# Mutating a nanobody against a Bacillota N-acetyltransferase domain

The target is an N-acetyltransferase domain-containing protein from Bacillota.

Target sequence: MITLHAIDKDNWEDCIRLKPTPEQEKWIAPNLYSIAEAQFMEGFETRAIYHDEEMIGFVMYGLHPHDDNYWIYRFMIDGKFQGLHYAKPAIRLVLEEIRSSPDTTDDVMLCYKPENERAERLYSQIGFKEAGIAPWGDVMAKYSFIE

Starting nanobody (both chains are numbered sequentially as shown): EVQLVESGGGLVQPGGSLRLSCAASGRIFRFGFMAWYRQAPGKGRELVAGIGRDGDERYADSVKGRFTISRDNAKNTLYLQMNSLRPEDTAVYYCVAVESYGGGGGGAGPGGIFYWGQGTLVTVSS

In silico complex, binder last:
């Protein structure tokens, strides 16, 4: 069973030890960086991703006060747990947390590197649609709750 | 709190020029990227030009050689010089600033927080 848990004093060290594949390390910020960054980003949440009692990944998402959309800002599954069908249910749980929030938005946004074919397939299968190119060259994608 | 206010839009003949400005209420040097997007009637927003903190420039293929993006951190202002304008350049142009720096994770980029201006209309017609 896939679940989301807040980052806390009991799990944060395990979370920063999670590593994507070596190829993905050039596209994915380390979890230590993301946890530290979140302290300065009001409205953003960090979650450890569990399969049963085992931590398998990390996600950071939130709503900026002057942005009309929620964003999934960081998402990773540890390399040992990739290819086991955990990523889709994890992202769906994040989407459900956002939809259930009192400040939810019609759309949820994310970005990925254009060369990251795994991310493209994953998000497309969940229902994200391409929504343009970010200023730094990433593909932007959008999931809509109202369609 | 960051606010972006565009100016410089208007009606211009084909082949003409316009310079768009975007004044920021906060310090723009903290933004990793700034950009101009445009939205023509019935179409989605598209990237026109982007510029990084280090001056790296990116342009849509349709505007390369005609448009120049620049940023002036001392004046907290982003510019778009538009030359050789065409009717297909008609759109609302939006100034965009992005608070994050790169290194996106697991298919989500670092640029999740966008600040958008209100837009300025550019009409290119005879």
């Amino acid at each position: 069973m896939i679940t989301l848990h807040a980052i806390d004093k009991d799990n944060w060290e395990d979370c920063i030890r999670l590593k994507p594949t070596p190829e993905q390390e050039k596209w994915i910020a380390p979890n230590l960086y993301s946890i530290a960054e979140a302290q300065f980003m009001e409205g953003f949440e960090t979650r450890a991703i569990y399969h049963d009692e085992e931590m398998i990944g990390f996600v950071m998402y939130g709503l900026h006060p002057h942005d009309d959309n929620y964003w999934i800002y960081r998402f990773m599954i540890d390399g040992k747990f990739q290819g086991l069908h955990y990523a889709k249910p994890a992202i769906r749980l994040v989407l459900e947390e956002i939809r259930s929030s009192p400040d939810t938005t019609d759309d949820v946004m994310l970005c990925y590197k254009p060369e990251n074919e795994r991310a493209e397939r994953l998000y497309s299968q969940i229902g994200f649609k391409e929504a343009g190119i970010a200023p730094w060259g990433d593909v932007m994608a959008k999931y809509s709750f109202i369609e | 709190e960051v606010q972006l206010v565009e100016s410089g839009g208007g009606l211009v003949q084909p082949g003409g020029s316009l310079r768009l400005s975007c004044a920021a209420s906060g310090r723009i040097f903290r933004f990793g990227f700034m950009a101009w997007y445009r939205q023509a009637p019935g179409k989605g927003r598209e990237l026109v030009a982007g510029i990084g903190r280090d001056g790296d420039e990116r342009y849509a293929d349709s505007v390369k050689g005609r448009f120049t993006i620049s940023r002036d951190n001392a004046k907290n202002t982003l510019y778009l010089q538009m030359n050789s304008l065409r009717p297909e350049d008609t759109a609302v142009y939006y100034c965009v600033a992005v608070e994050s720096y790169g290194g996106g994770g697991g298919g989500a980029g670092p640029g999740g927080i966008f600040y958008w201006g209100q837009g300025t209309l550019v009409t290119v017609s005879s």

All structures here are computed, so every effect on binding is a prediction rather than a measurement.

Mutant 1. Predicted binding with Gly104→Val and Ile113→His worsens relative to the starting nanobody, which remains the baseline. Both positions lie in the binder's CDR3 loop, where Gly104 grazes target Arg74 and Ile113 rests against target His64. The mutant has no reliable docking arrangement, and the two mutations' effects cannot be separated here.

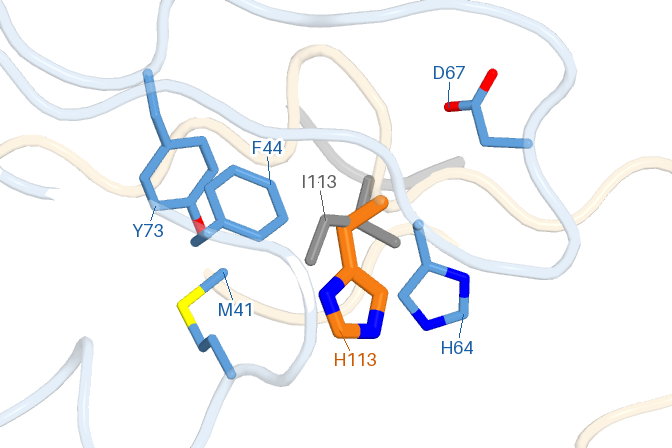
Ile113→His overlaid on the baseline pose near target Phe44, His64 and Asp67, with the old side chain gray, the new one orange and target residues blue. Only one of the repeated predictions is pictured each time, with dashes for its possible hydrogen bonds; the discussion ignores those that don't recur across predictions.

Mutant 2. Due to Phe33→Gly in CDR1 and Glu99→Asp in CDR3, the modeled interaction is undermined. Binder Phe33 lies against target Pro135 and Trp136, while Glu99 has no consistent partner. The mutant cannot be placed with confidence. Losing the aromatic ring is the likelier cause, though the paired mutations leave that unproven.

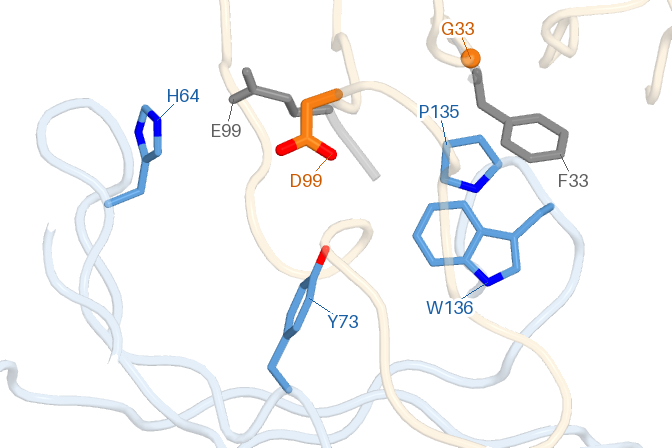
Phe33→Gly and Glu99→Asp on the baseline pose, with target His64, Tyr73, Pro135 and Trp136.

Mutant 3. If I had to sum up the prediction for Gly111→Asn and Phe114→Tyr in a word, it'd be worse. In CDR3, Gly111 brushes target Trp71, Tyr73 and Trp136, and Phe114 nestles among target Trp71, Pro135, Trp136 and Met140. Both mutations bring polar groups into largely nonpolar surroundings, which may be why no dependable pose emerges.

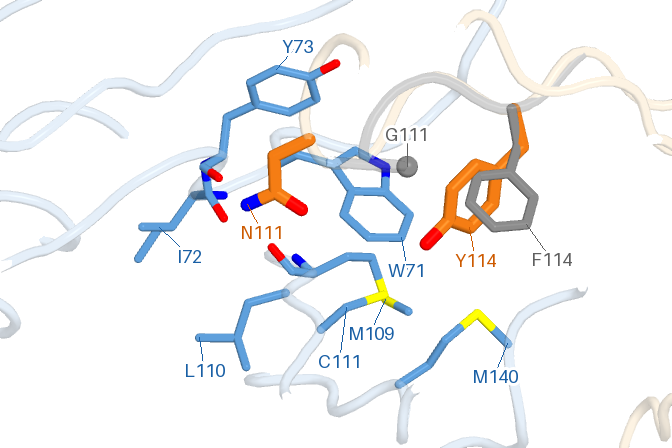
Gly111→Asn and Phe114→Tyr on the baseline pose, near target Trp71, Tyr73 and Met140.

Mutant 4. By the model's reckoning, the CDR3 mutant with Gly107→Asp and Gly112→Ala is about as good a binder as the baseline. Position 107 loses a faint contact with target Cys111. Gly112 only skims target Asp67, Trp71 and Tyr73, whereas alanine presses against target Trp136. Binder Ala108 also loses its backbone hydrogen bond to target Cys111, so gains and losses may cancel. Neither mutation is kept.

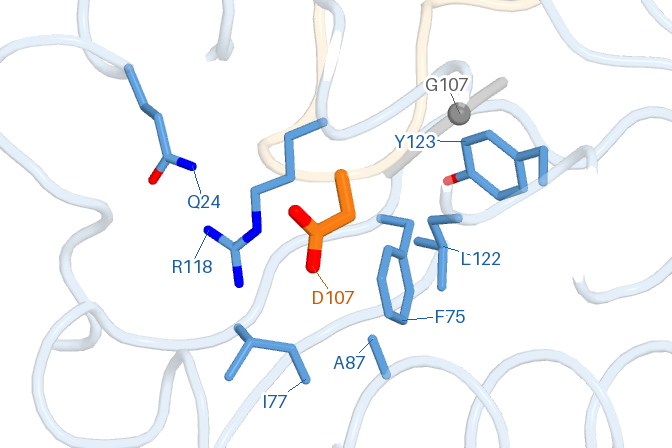
Gly107→Asp with the baseline overlaid on the mutant's pose, showing target Phe75, Ile77, Arg118 and Tyr123.

Mutant 5. Binding with Ile113→His alone is predicted to worsen. Isoleucine offers target His64 a branched hydrocarbon surface, and a flat, more polar imidazole may fit less well, though there is no trustworthy pose to check. This mutation is therefore unfavorable even without the Gly104→Val that accompanies it in mutant 1.

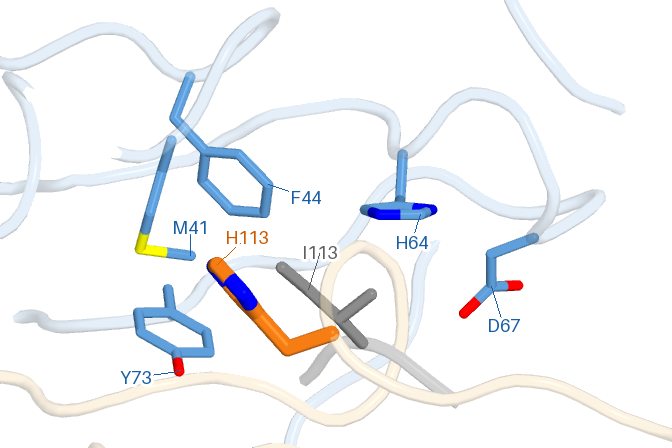
Ile113→His on the baseline pose, with target Met41, Phe44, His64, Asp67 and Tyr73.

Mutant 6. Due to Gly103→Ser and Phe114→Tyr, both in CDR3, the predicted interaction weakens. Gly103 has no regular target contact, while Phe114 occupies the nonpolar patch around target Trp136 and Met140. Both Tyr114 mutants lack a convincing pose, which casts suspicion on the added hydroxyl, but neither tests it alone.

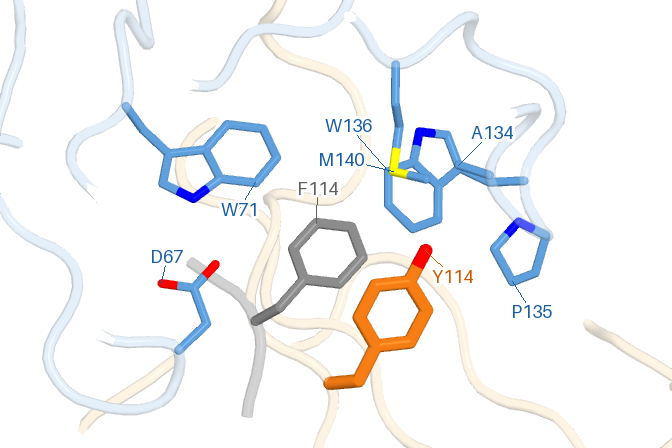
Phe114→Tyr among target Trp71, Pro135, Trp136 and Met140.

Mutant 7. In a word, the forecast for Gly112→Ser is worse. This CDR3 glycine lightly touches target Asp67, Trp71 and Tyr73, and with serine the binder's placement becomes uncertain. Alanine is tolerated here in mutant 4, albeit beside another mutation, so the trouble may be serine's hydroxyl, which is costly to bury without a partner.

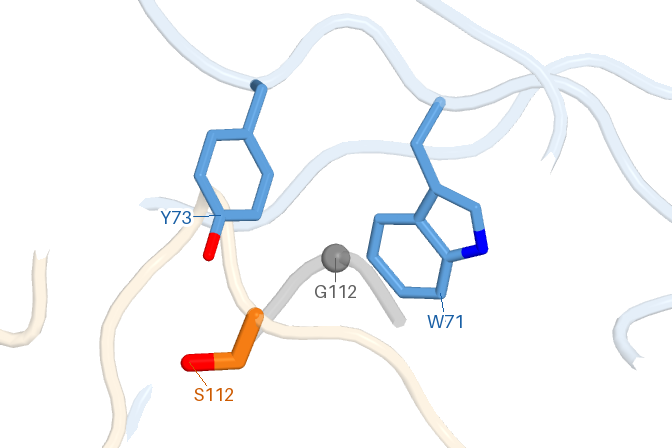
Gly112→Ser on the baseline pose, beside target Trp71 and Tyr73.

Mutant 8. The model rates Phe114→His a weaker binder than the baseline. Phenylalanine contacts target Trp71, Pro135, Trp136 and Met140, while histidine's contacts cannot be assigned reliably. This single mutation suggests that a ring is not enough: the patch seems to prefer a larger, less polar one than histidine offers.

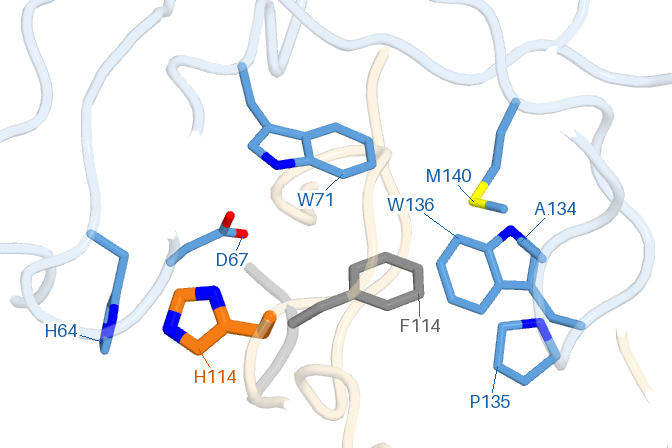
Phe114→His on the baseline pose, near target Trp71, Pro135, Trp136 and Met140.

Mutant 9. Computed binding with Val98→Lys and Gly111→Arg worsens. Val98, at the base of CDR3, sits against target Pro135 and Trp136, and Gly111 skirts the target's Trp71, Tyr73 and Trp136. The mutant finds no clear docking position. Long, charged side chains plausibly crowd these spots or resist leaving water, but either mutation could be responsible.

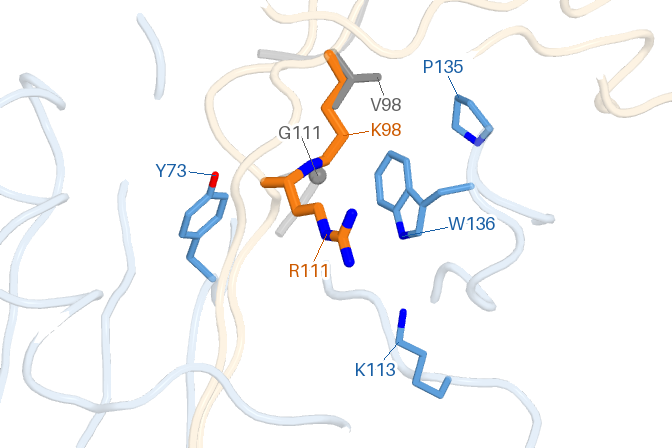
Val98→Lys and Gly111→Arg on the baseline pose, with target Tyr73, Lys113, Pro135 and Trp136.

Mutant 10. Due to Val98→Leu, the modeled interaction is undermined. Valine's packing against target Pro135 and Trp136 gives way to an uncertain pose. Leucine is also hydrophobic, but it is longer and branches farther from the backbone, so shape appears to matter here as well as greasiness.

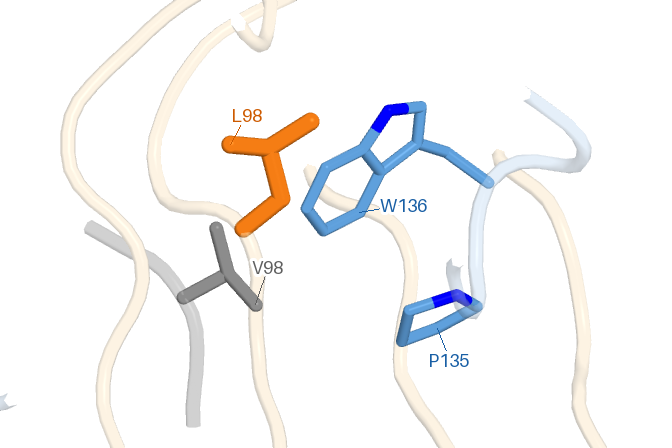
Val98→Leu beside target Pro135 and Trp136.

Mutant 11. My one-word summary of the prediction for Phe114→Ile is worse. Isoleucine keeps the position nonpolar but removes the flat ring that meets target Trp71, Pro135, Trp136 and Met140, and no well-defined complex results. Together with the histidine mutant, this suggests the site favors phenylalanine's combination of shape and hydrophobicity.

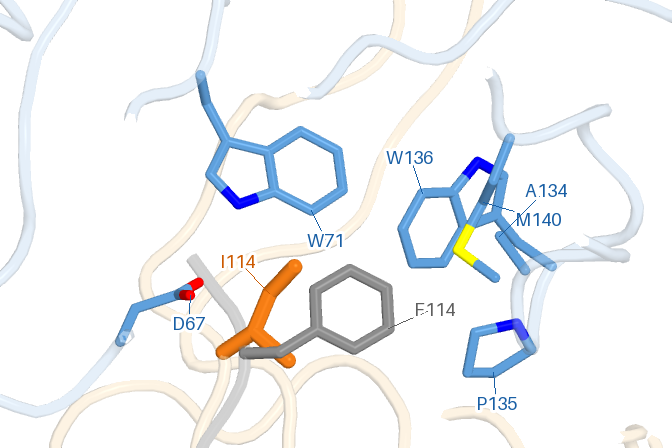
Phe114→Ile on the baseline pose, among target Trp71, Pro135, Trp136 and Met140.

Mutant 12. By the model's reckoning, the mutant with Phe114→Gly and Tyr115→Arg binds more weakly than the baseline. CDR3 gives up two neighboring rings, one on the patch around target Trp136 and the other against target His66. The new contacts are unresolved. Removing Phe114 is a plausible cause, but arginine's share is unknown.

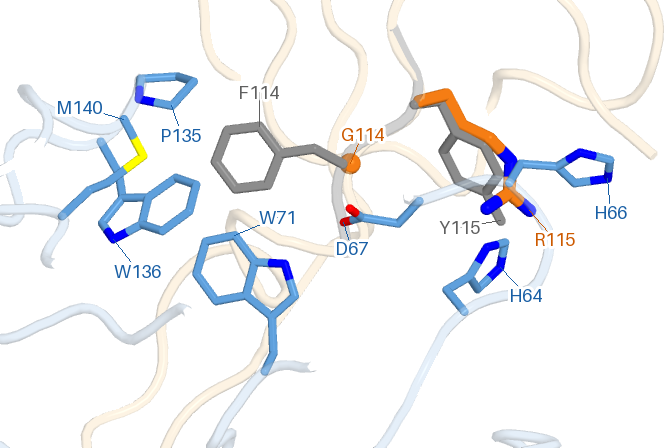
Phe114→Gly and Tyr115→Arg on the baseline pose, near target His66, Trp71, Pro135 and Trp136.

Mutant 13. Predicted binding with Arg58→His in CDR2 and Gly106→Tyr in CDR3 improves greatly. His58 lies against target Gly137, just as arginine does. Gly106 hardly reaches target Ile28, but tyrosine settles against target Ala29, Pro30 and Tyr33, whose methyl group and rings suit an aromatic partner. The pose also shifts: framework Leu47 meets target Ile133, and binder Tyr101 gains packing with target Phe44 and a hydrogen bond to target Asp67. In exchange, binder Ala108 loses its backbone bond to target Cys111, and binder Pro110 leaves target Trp136. The new tyrosine is the tempting explanation, but neither mutation is tested alone. Both enter the baseline.

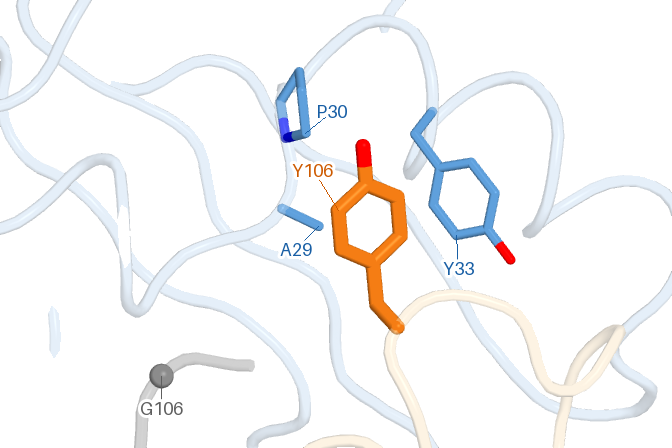
Gly106→Tyr with the earlier binder overlaid on the mutant's pose, beside target Ala29, Pro30 and Tyr33.

Mutant 14. Due to Phe33→Thr and Phe114→Met, the predicted interaction is severely undermined relative to the new baseline. Thr33 still touches target Pro135 and Trp136. Phe114 also meets both, but methionine retains only Pro135. Binder Tyr101 loses its contact with target Phe44 and its hydrogen bonds to target Asp67 and Trp71. New hydrogen bonds from binder His58 to the backbone of target Pro135 and Gly137 apparently cannot compensate.

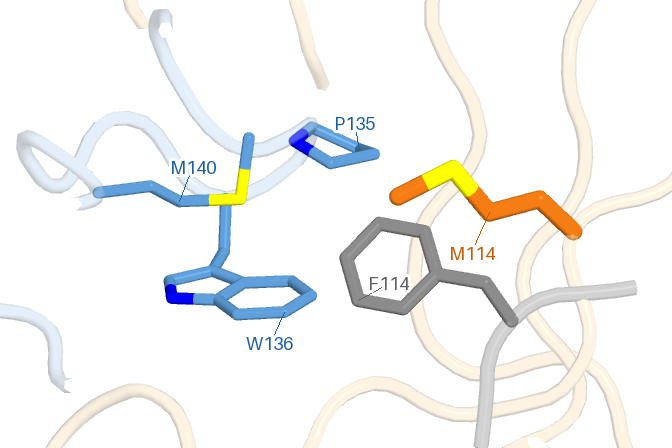
Phe114→Met with target Pro135, Trp136 and Met140.

Mutant 15. If I had to give the computed result for Gly111→Leu one word, it'd be worse. Where glycine makes only glancing contacts, leucine packs against target Met41, Phe44 and Tyr73, and binder Pro110 picks up target Trp71, Cys111 and Trp136. However, binder Tyr101 loses target Met41 and Phe44 and its hydrogen bond to target Asp67. Leucine seems to compete for a surface that tyrosine serves better, a reminder to check what a new contact displaces.

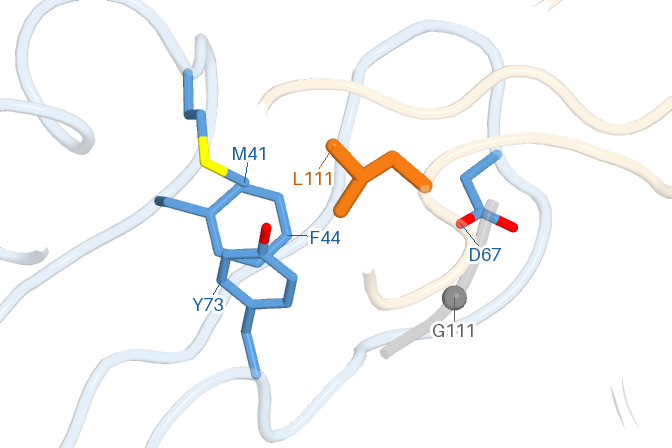
Gly111→Leu with the baseline overlaid on the mutant's pose, near target Met41, Phe44, Asp67 and Tyr73.

Mutant 16. The model judges the mutant with Phe33→Val and Tyr101→Val a far weaker binder than the baseline. In CDR3, Tyr101 packs among target Met41, Phe44, His64, Asp67, Trp71 and Tyr73, hydrogen bonding to Asp67 and Trp71. Valine has neither the ring nor the hydroxyl and touches target Trp136 instead. Val33 keeps target Pro135 and Trp136, but the binder moves, and framework Tyr37 loses its hydrogen bond to the backbone of target Ile133. Losing Tyr101 probably matters most, although the mutations are not separated.

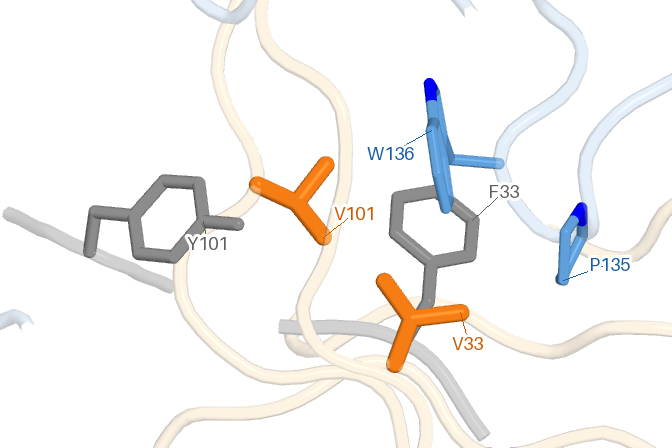
Tyr101→Val and Phe33→Val with the baseline overlaid on the mutant's pose, beside target Pro135 and Trp136.

Mutant 17. Binding with Gly109→Pro is predicted to improve. This CDR3 glycine only brushes target Tyr73 and Trp136. Proline rests against Trp136 and hydrogen bonds to it through the binder's backbone, while binder Ile113 gains contact with target Asp67. Proline pairs well with aromatic rings, and its restricted backbone may also steady this glycine-rich loop. The mutation joins the baseline.

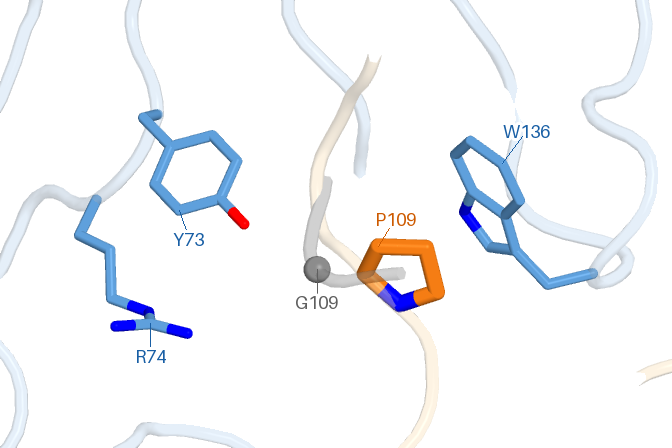
Gly109→Pro with target Tyr73, Arg74 and Trp136.

Mutant 18. Due to Ala108→Asn and Gly111→Leu in CDR3, the modeled interaction is badly undermined. Ala108 contacts target Trp136, whereas asparagine finds no lasting partner. Leu111 reaches target Met41, Phe44, His64 and Tyr73 as the pose shifts, and binder Tyr101 loses target Phe44, His64 and its hydrogen bond to Asp67. This echoes the apparent competition in mutant 15. Asparagine may deepen the loss, but the baseline also differs between the two comparisons.

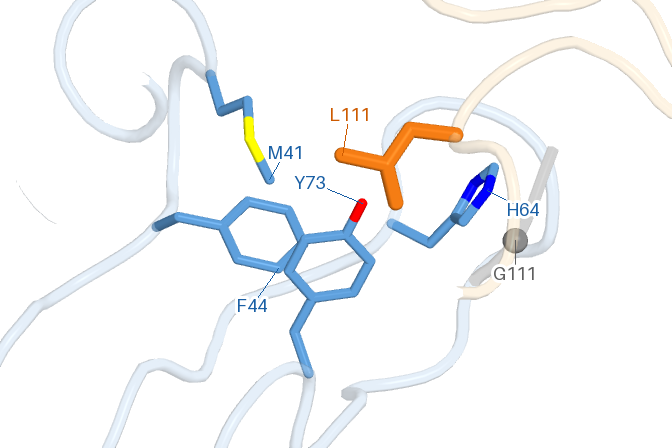
Gly111→Leu with the baseline overlaid on the mutant's pose, among target Met41, Phe44, His64 and Tyr73.

The best design overall is mutant 17, carrying Arg58→His, Gly106→Tyr and Gly109→Pro. It is predicted to bind far better than the starting nanobody, though confidence in its modeled interface is only moderate.

Final sequence: EVQLVESGGGLVQPGGSLRLSCAASGRIFRFGFMAWYRQAPGKGRELVAGIGRDGDEHYADSVKGRFTISRDNAKNTLYLQMNSLRPEDTAVYYCVAVESYGGGGYGAPPGGIFYWGQGTLVTVSS

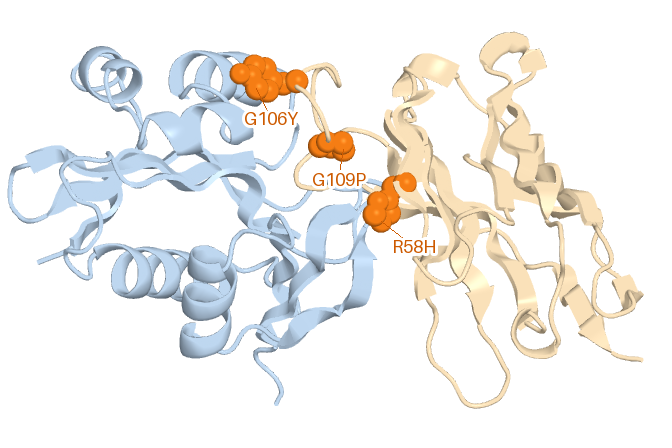
The final complex, with the target pale blue, the binder pale orange and the side chains of His58, Tyr106 and Pro109 as orange spheres.

What does this target want from a binder? The predictions favor close nonpolar packing around target Pro135 and Trp136, supplied by the binder's aromatic Phe33 and Phe114 and compact Ala35, Val98, Ala108 and Pro109. Alongside them, framework Tyr37 hydrogen bonds to the backbone of target Ile133, Leu47 leans on that same residue, and His58 meets target Gly137. They also favor two CDR3 tyrosines: Tyr106 against target Ala29, Pro30 and Tyr33, and Tyr101 near target Met41 and Phe44, with hydrogen bonds to target Asp67 and Trp71. Binder Pro110 and Ile113 add hydrocarbon surfaces against target Tyr73 and His64, respectively.

On the binder, the predictions discourage replacing Phe114, lengthening Val98, or putting serine at 112 or histidine at 113. Shrinking Phe33 or Tyr101 also looks costly, though that evidence comes from paired mutations. They favor keeping glycine at 111, where a bulky side chain appears to take the space Tyr101 needs.